# Mutations in a nanobody against a Legionellales Smr domain-containing protein

The target was an Smr domain-containing protein from a Legionellales bacterium. The site comprised a strand, the loop after it and an adjoining helix.

Target sequence: MNYEYEETVGNNETFNVRKPGVTQNQMRHLKQSKNHHIIDLHGLKFTEAKLALDQAISGKFKILKIIHGKGYHSEDMKPVLKNMVFHDLSDHPKVIAFCSAKPNDGGVGATYVLLKGGS

Starting nanobody (VHH): QVQLVESGGGLVQAGGSLRLSCAASGFTASDYLTAWYRQAPGKEREWVAAIRSDSGIKRYADSVKGRFTISRDNAKNTVYLQMNSLKPEDTAVYYCNVLDFSDGSRPKKYWGQGTQVTVSA

Folding the sequences together gives this model.
């Protein structure tokens, strides 16, 4: 598994991604939900974290909170897990929207995810 | 206590086949991922294959696609790795790993002790 991506995200970069068909109202509800299913990637090695993220996306919960950290403790100050989360969420067909967590809920170190098929 | 026990390793000639088993005991989680890793001498441990507990969705490293098959027997709580068309490059200690997501916090990690696979030319 190759974790060298061509594009990298910044440690303090926020996400606010809507794929086609997702409204601002849906994004607001994603950000304000009290029911995010939490997957904490902190402490997992890159391959473990990538498999865990795939597990979460393919599972039964449609509103997720992915905790990945900011990367300040990584070698070269690179946000390796955050960058992987950005690229994998961007590319996955079941992911329809994602955004950084609220400042009091993890901020740029966590990502809220909305998945297709939440009925 | 959760225990993972690998078995089925051994010596085989190139082109041959082996089936590895990972038997889990003391494990009652409902939301988990089982994976096989391998480590050759002097190399870092690398991921080989994974299977999800709930859906049975399978994933493979590019180096083993088409040759290895992961599967699960729920009745025996055992995950298998069928390895066909083995090459000397597949020589390694193979480890079973479980990531348990069931408590909604940081995943718990479990490892087996490993089983040796040696593929001779």

Numbering is sequential along each chain, not by an antibody scheme. All structures and outcomes were computed and remain unverified by measurement. Each step mutated the incumbent, the best design so far, and was compared with it.

## D to W at position 31, L to K at position 99

Mutating D to W at position 31 (CDR1) and L to K at position 99 (CDR3) seemed unfavorable to predicted binding. Neither design could be placed reliably on the target, so contacts offered no explanation.

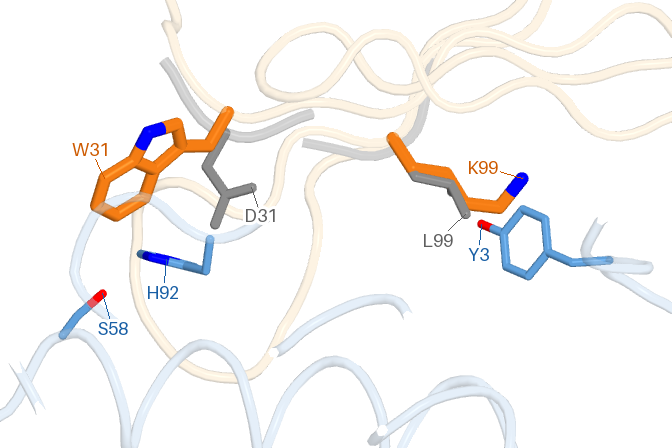
D to W at position 31 and L to K at 99 near target Y3, S58 and H92, with the old binder overlaid on the new pose (old side chains gray, new orange, target blue). The close-ups each come from a single predicted structure, whose polar contacts are dashed; some don't hold up in repeat predictions, and the text doesn't count them.

## D to N at position 31, L to V at position 33

The variant with D to N at position 31 and L to V at position 33, both in CDR1, was predicted to bind worse. Its placement was also uncertain, and the starting design remained the incumbent.

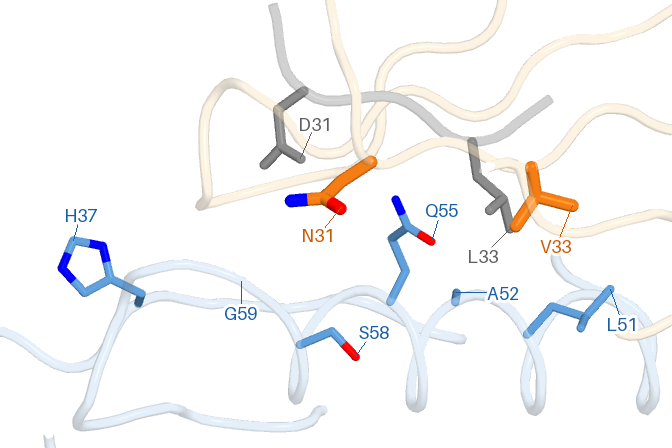
D to N at position 31 and L to V at 33, with target L51, A52 and Q55.

## F to L at position 101, S to G at position 105

Introducing F to L at position 101 and S to G at position 105, both in CDR3, improved predicted binding, and both were kept. A well-defined complex emerged. L101 lay against target I39, A52 and Q55, between strand and helix, while G105 formed backbone hydrogen bonds with the backbone of target I38 and D40. Either smaller residue may have let the loop settle.

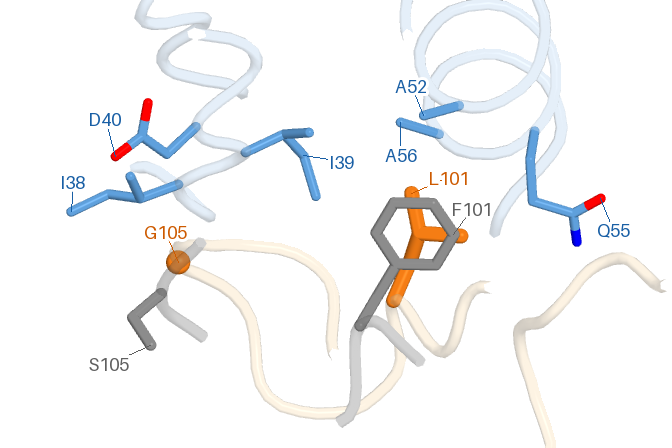
F to L at position 101 and S to G at 105, with target I38, I39, D40, A52 and Q55.

## R to K at position 52, L to A at position 101

Relative to the incumbent, the binder carrying R to K at position 52 (CDR2) and L to A at position 101 showed a large loss of predicted affinity. Its pose became uncertain. R52 had hydrogen-bonded to target Q55 and S58; lysine offers fewer donors, and alanine would leave much of the L101 space empty.

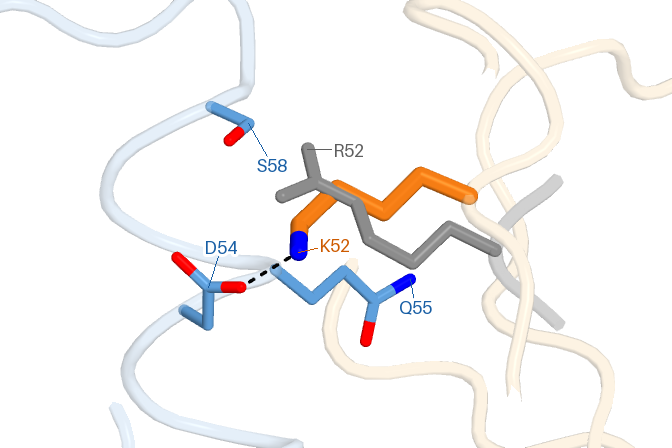
R to K at position 52, with target D54, Q55 and S58.

## L to V at position 99

Swapping L to V at position 99 left a much weaker predicted binder, without a reliable pose. L99 had rested against target E48, which the shorter, β-branched valine perhaps could not reach.

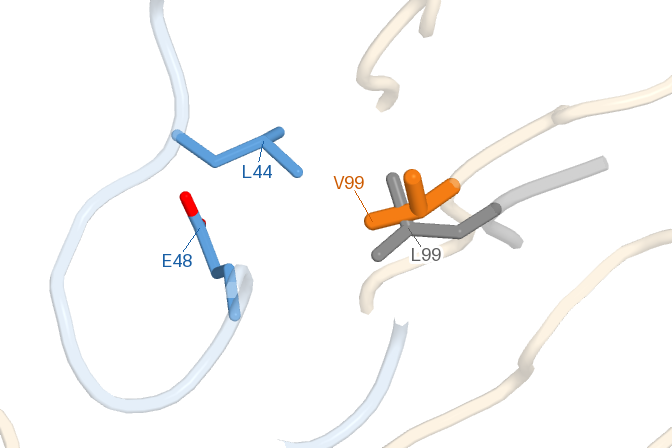
L to V at position 99, with target L44 and E48.

## P to V at position 107

P to V at position 107 (CDR3) was a probable large improvement and was retained. Valine preserved proline's contact with target L44 and added a backbone-to-backbone hydrogen bond with target D40. Proline lacks an amide hydrogen, so supplying one plausibly extended the pairing with the strand. Binder L101 also reached target A56, and binder K109 hydrogen-bonded to the target G43 backbone.

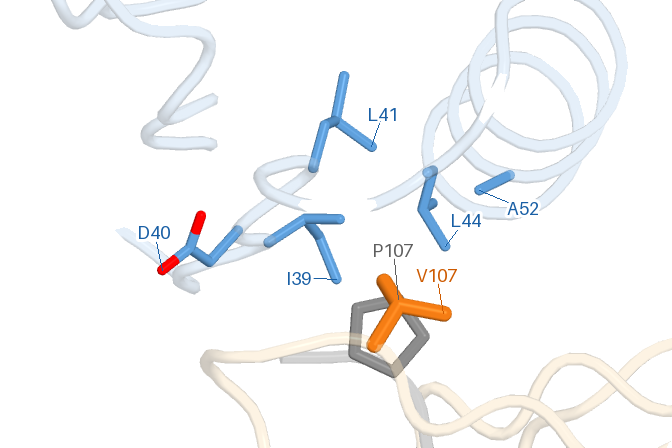
P to V at position 107, with target D40, L41 and L44.

## G to L at position 105

G to L at position 105 appeared strongly unfavorable to modelled binding. The complex was no longer well defined. Glycine's backbone had paired with target I38 and D40, an approach probably too close for a bulky side chain.

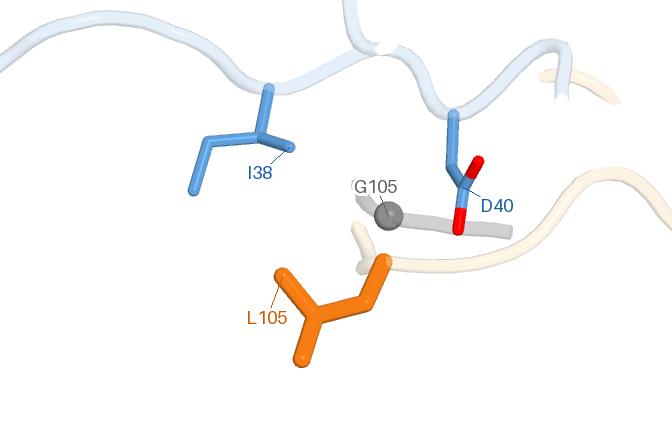
G to L at position 105, with target I38 and D40.

## L to D at position 99, R to V at position 106

The variant with L to D at position 99 and R to V at position 106 (CDR3) was predicted to bind far worse. It could not be placed confidently. Valine could not reproduce the R106 salt bridge to target D40, and aspartate would put a like charge beside target E48.

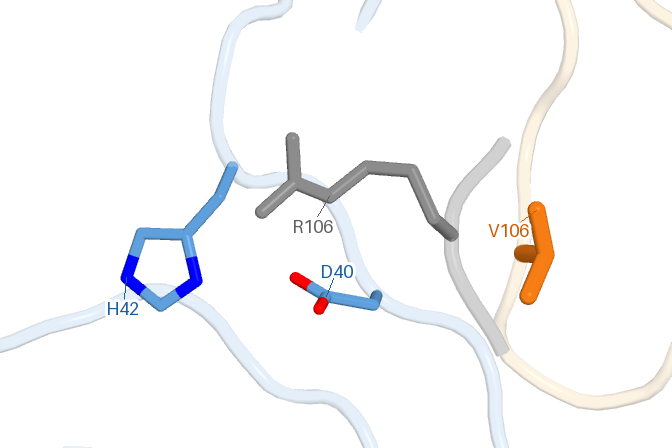
R to V at position 106, overlaid on the earlier pose, with target D40 and H42.

## L to V at position 33

Introducing L to V at position 33, this time alone, improved predicted binding and was carried forward. Valine still touched target L51 but withdrew from target Q55. Binder S53 gained a hydrogen bond to Q55, and binder L101 gained contact with target A52. Binder Y32 lost its hydrogen bond to Q55, and binder R52 and K109 lost theirs to the target backbone. The smaller residue may have let the helix reseat. Its earlier trial had involved a second mutation and a poorly defined complex.

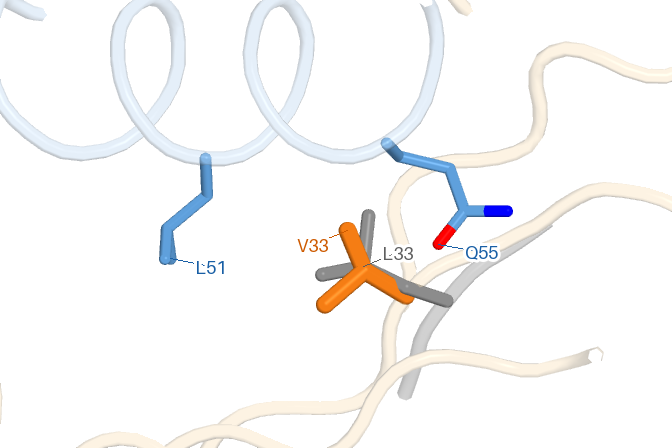
L to V at position 33, with target L51 and Q55.

## S to I at position 53, L to P at position 99

Against the incumbent, the binder carrying S to I at position 53 (CDR2) and L to P at position 99 lost much of its predicted affinity. No dependable pose remained. Isoleucine lacks the hydroxyl available to bond with target Q55, and proline may have distorted CDR3 beside target E48.

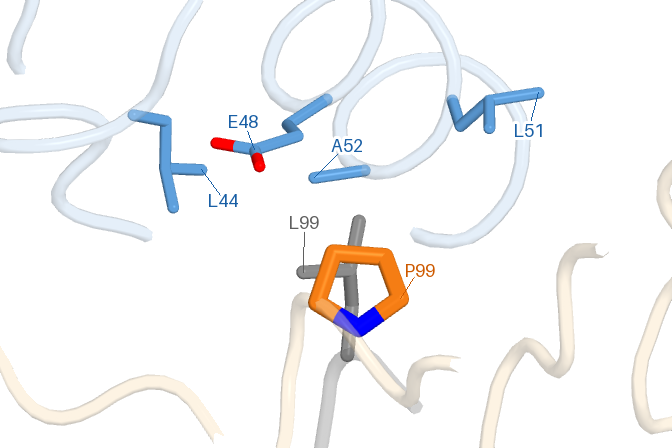
L to P at position 99, overlaid on the earlier pose, with target L44, E48 and L51.

## R to H at position 59, K to H at position 109

Swapping R to H at position 59 (CDR2) and K to H at position 109 (CDR3) left a far weaker predicted binder, of uncertain placement. R59 and K109 had formed salt bridges with target D54 and E48, respectively. Histidine, shorter and mostly neutral, probably replaced neither well.

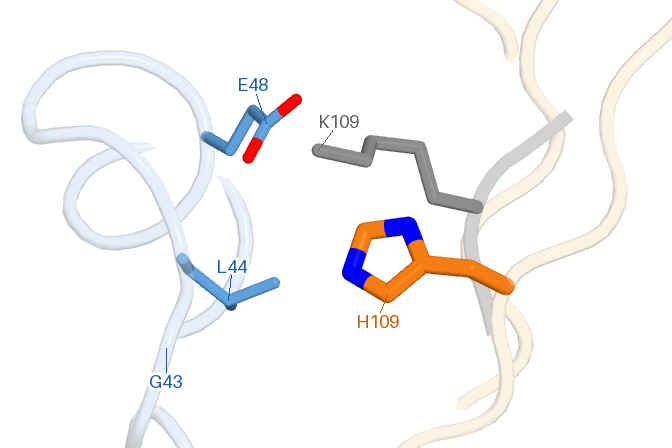
K to H at position 109, with target G43, L44 and E48.

## R to I at position 59, G to S at position 105

R to I at position 59 with G to S at position 105 was a probable impairment. I59 only grazed target L51 and D54, forfeiting the salt bridge, whereas S105 kept the backbone bonds to target I38 and D40. The lost charge was the more visible cause, though it was not isolated.

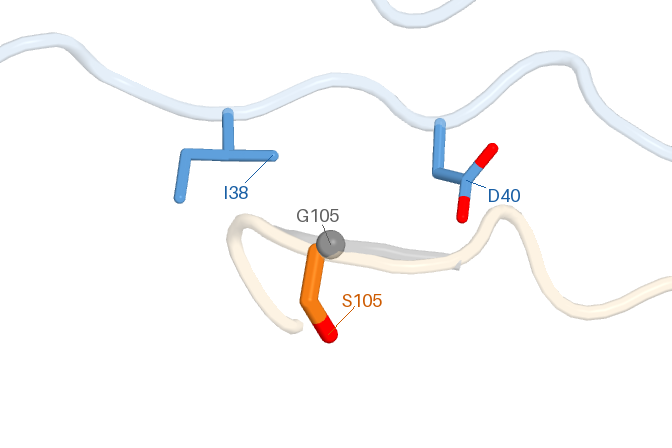
G to S at position 105, with target I38 and D40.

## R to Q at position 52, R to K at position 59

R to Q at position 52 with R to K at position 59 seemed favorable to predicted binding, and the pair entered the incumbent. Q52 gave up arginine's salt bridge to target D54 but hydrogen-bonded to D54 and target S58, while K59 maintained its own bridge to D54. Binder S53 added a backbone hydrogen bond to target Q55. One positive partner apparently sufficed for D54.

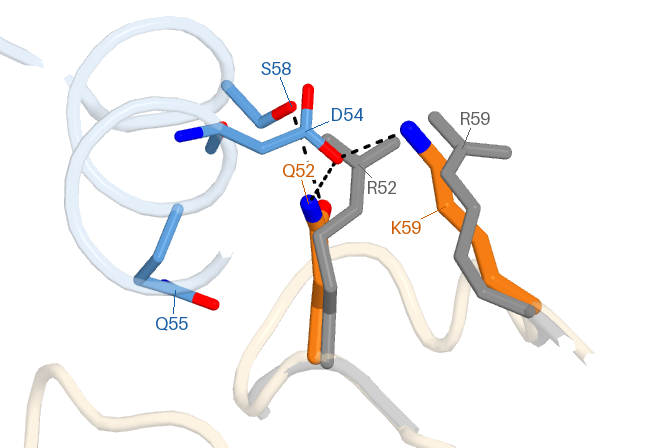
R to Q at position 52 and R to K at 59, with target D54, Q55 and S58.

## A to L at position 35, L to I at position 101

The variant with A to L at position 35 (CDR1) and L to I at position 101 was predicted to bind worse. L35 met target L51 more fully, and I101 gained a backbone hydrogen bond to target H37. However, I101 lost target A52, and binder K109 stopped packing against target E48, suggesting a shifted fit.

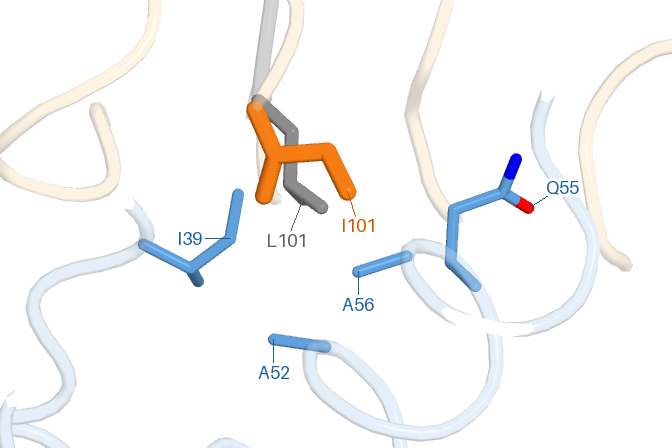
L to I at position 101, with target I39, A52, Q55 and A56.

## D to N at position 31, K to R at position 59

Introducing D to N at position 31 and K to R at position 59 produced no appreciable shift in predicted binding, and the incumbent stood. N31 preserved the hydrogen bond to target Q55, and R59 the salt bridge to target D54.

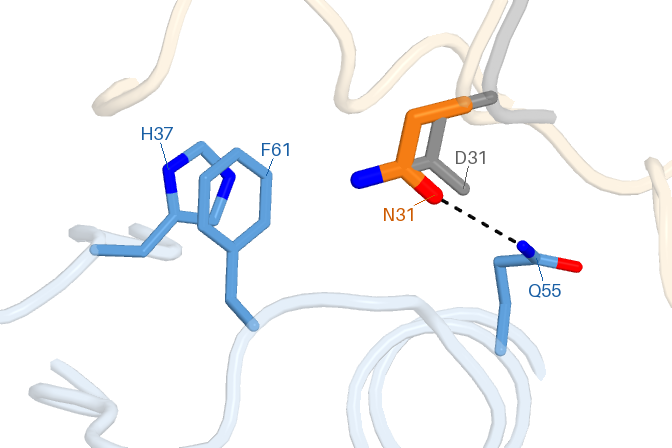
D to N at position 31, with target H37, Q55 and F61.

## L to M at position 101

Compared with the incumbent, the binder carrying L to M at position 101 showed lower predicted affinity. Both residues touched target I39, A52, Q55 and A56, so contacts did not explain the loss. Flexible methionine may have fitted less snugly.

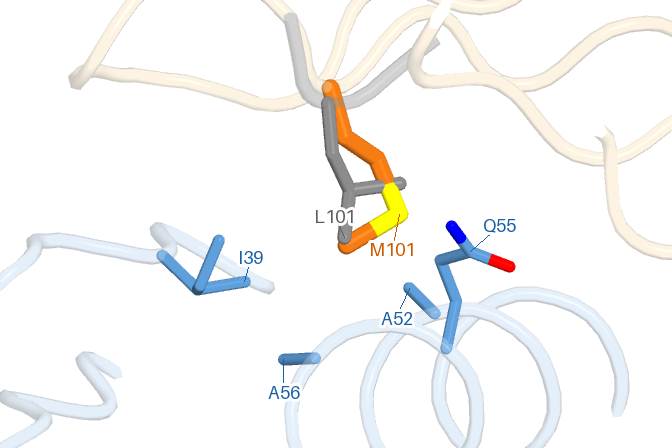
L to M at position 101, with target I39, A52, Q55 and A56.

## L to F at position 99

Swapping L to F at position 99 left a much weaker predicted binder. The ring still met target E48 but exchanged target A52 for L51. Binder Q52 lost a hydrogen bond to target D54, and binder K109 its packing against E48, as though the added bulk had displaced the helix.

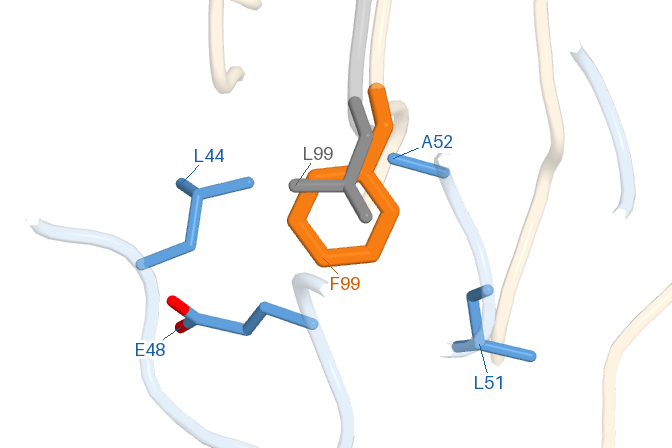
L to F at position 99, with target E48, L51 and A52.

## L to F at position 101, G to F at position 104

L to F at position 101 with G to F at position 104 (CDR3) was a probable severe impairment. The pose became unreliable. L101 had nestled between strand and helix, and G104 had skimmed target H37 and I38; either ring could have crowded the interface.

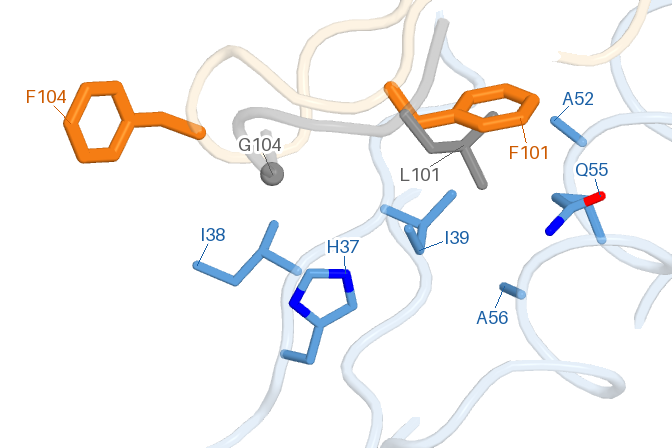
L to F at position 101 and G to F at 104, with target H37, I38, I39 and A52.

## The best design and what the predictions favor

The best design carried V33, Q52, K59, L101, G105 and V107. It was predicted to bind far better than the start, through a confidently modelled interface.

Final sequence: QVQLVESGGGLVQAGGSLRLSCAASGFTASDYVTAWYRQAPGKEREWVAAIQSDSGIKKYADSVKGRFTISRDNAKNTVYLQMNSLKPEDTAVYYCNVLDLSDGGRVKKYWGQGTQVTVSA

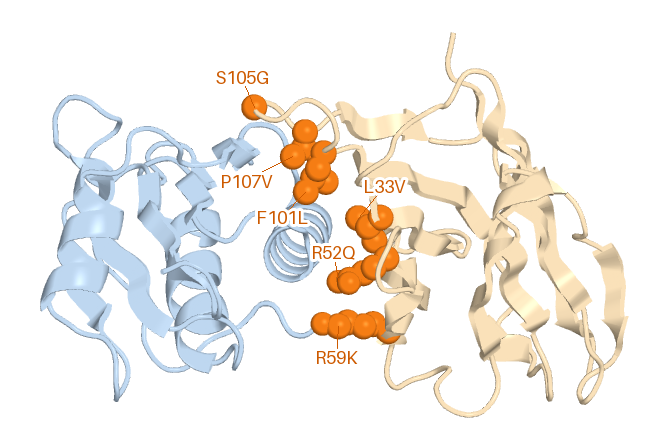
The final complex, with the target pale blue, the binder pale orange and the side chains that differ from the start as orange spheres.

Along the target strand, the predictions favored backbone pairing with I38 and D40, using a small residue at binder position 105 and valine rather than proline at 107. Leucine was preferred at binder positions 99 and 101, the former against target E48 and A52, the latter between target I39 and the helix. Binder V33, W47 and A50 covered target L51, and binder Y37 and W47 met target T47.

The favored polar contacts were long, positive side chains at binder positions 59 and 109, facing target D54 and E48, and hydrogen-bonding residues at 31, 52 and 53, facing target D54, Q55 and S58. The predictions argued against replacing either leucine, adding bulk at binder positions 104 or 105, or removing the positive charges at 59, 106 and 109, although several of these changes were tested only in pairs.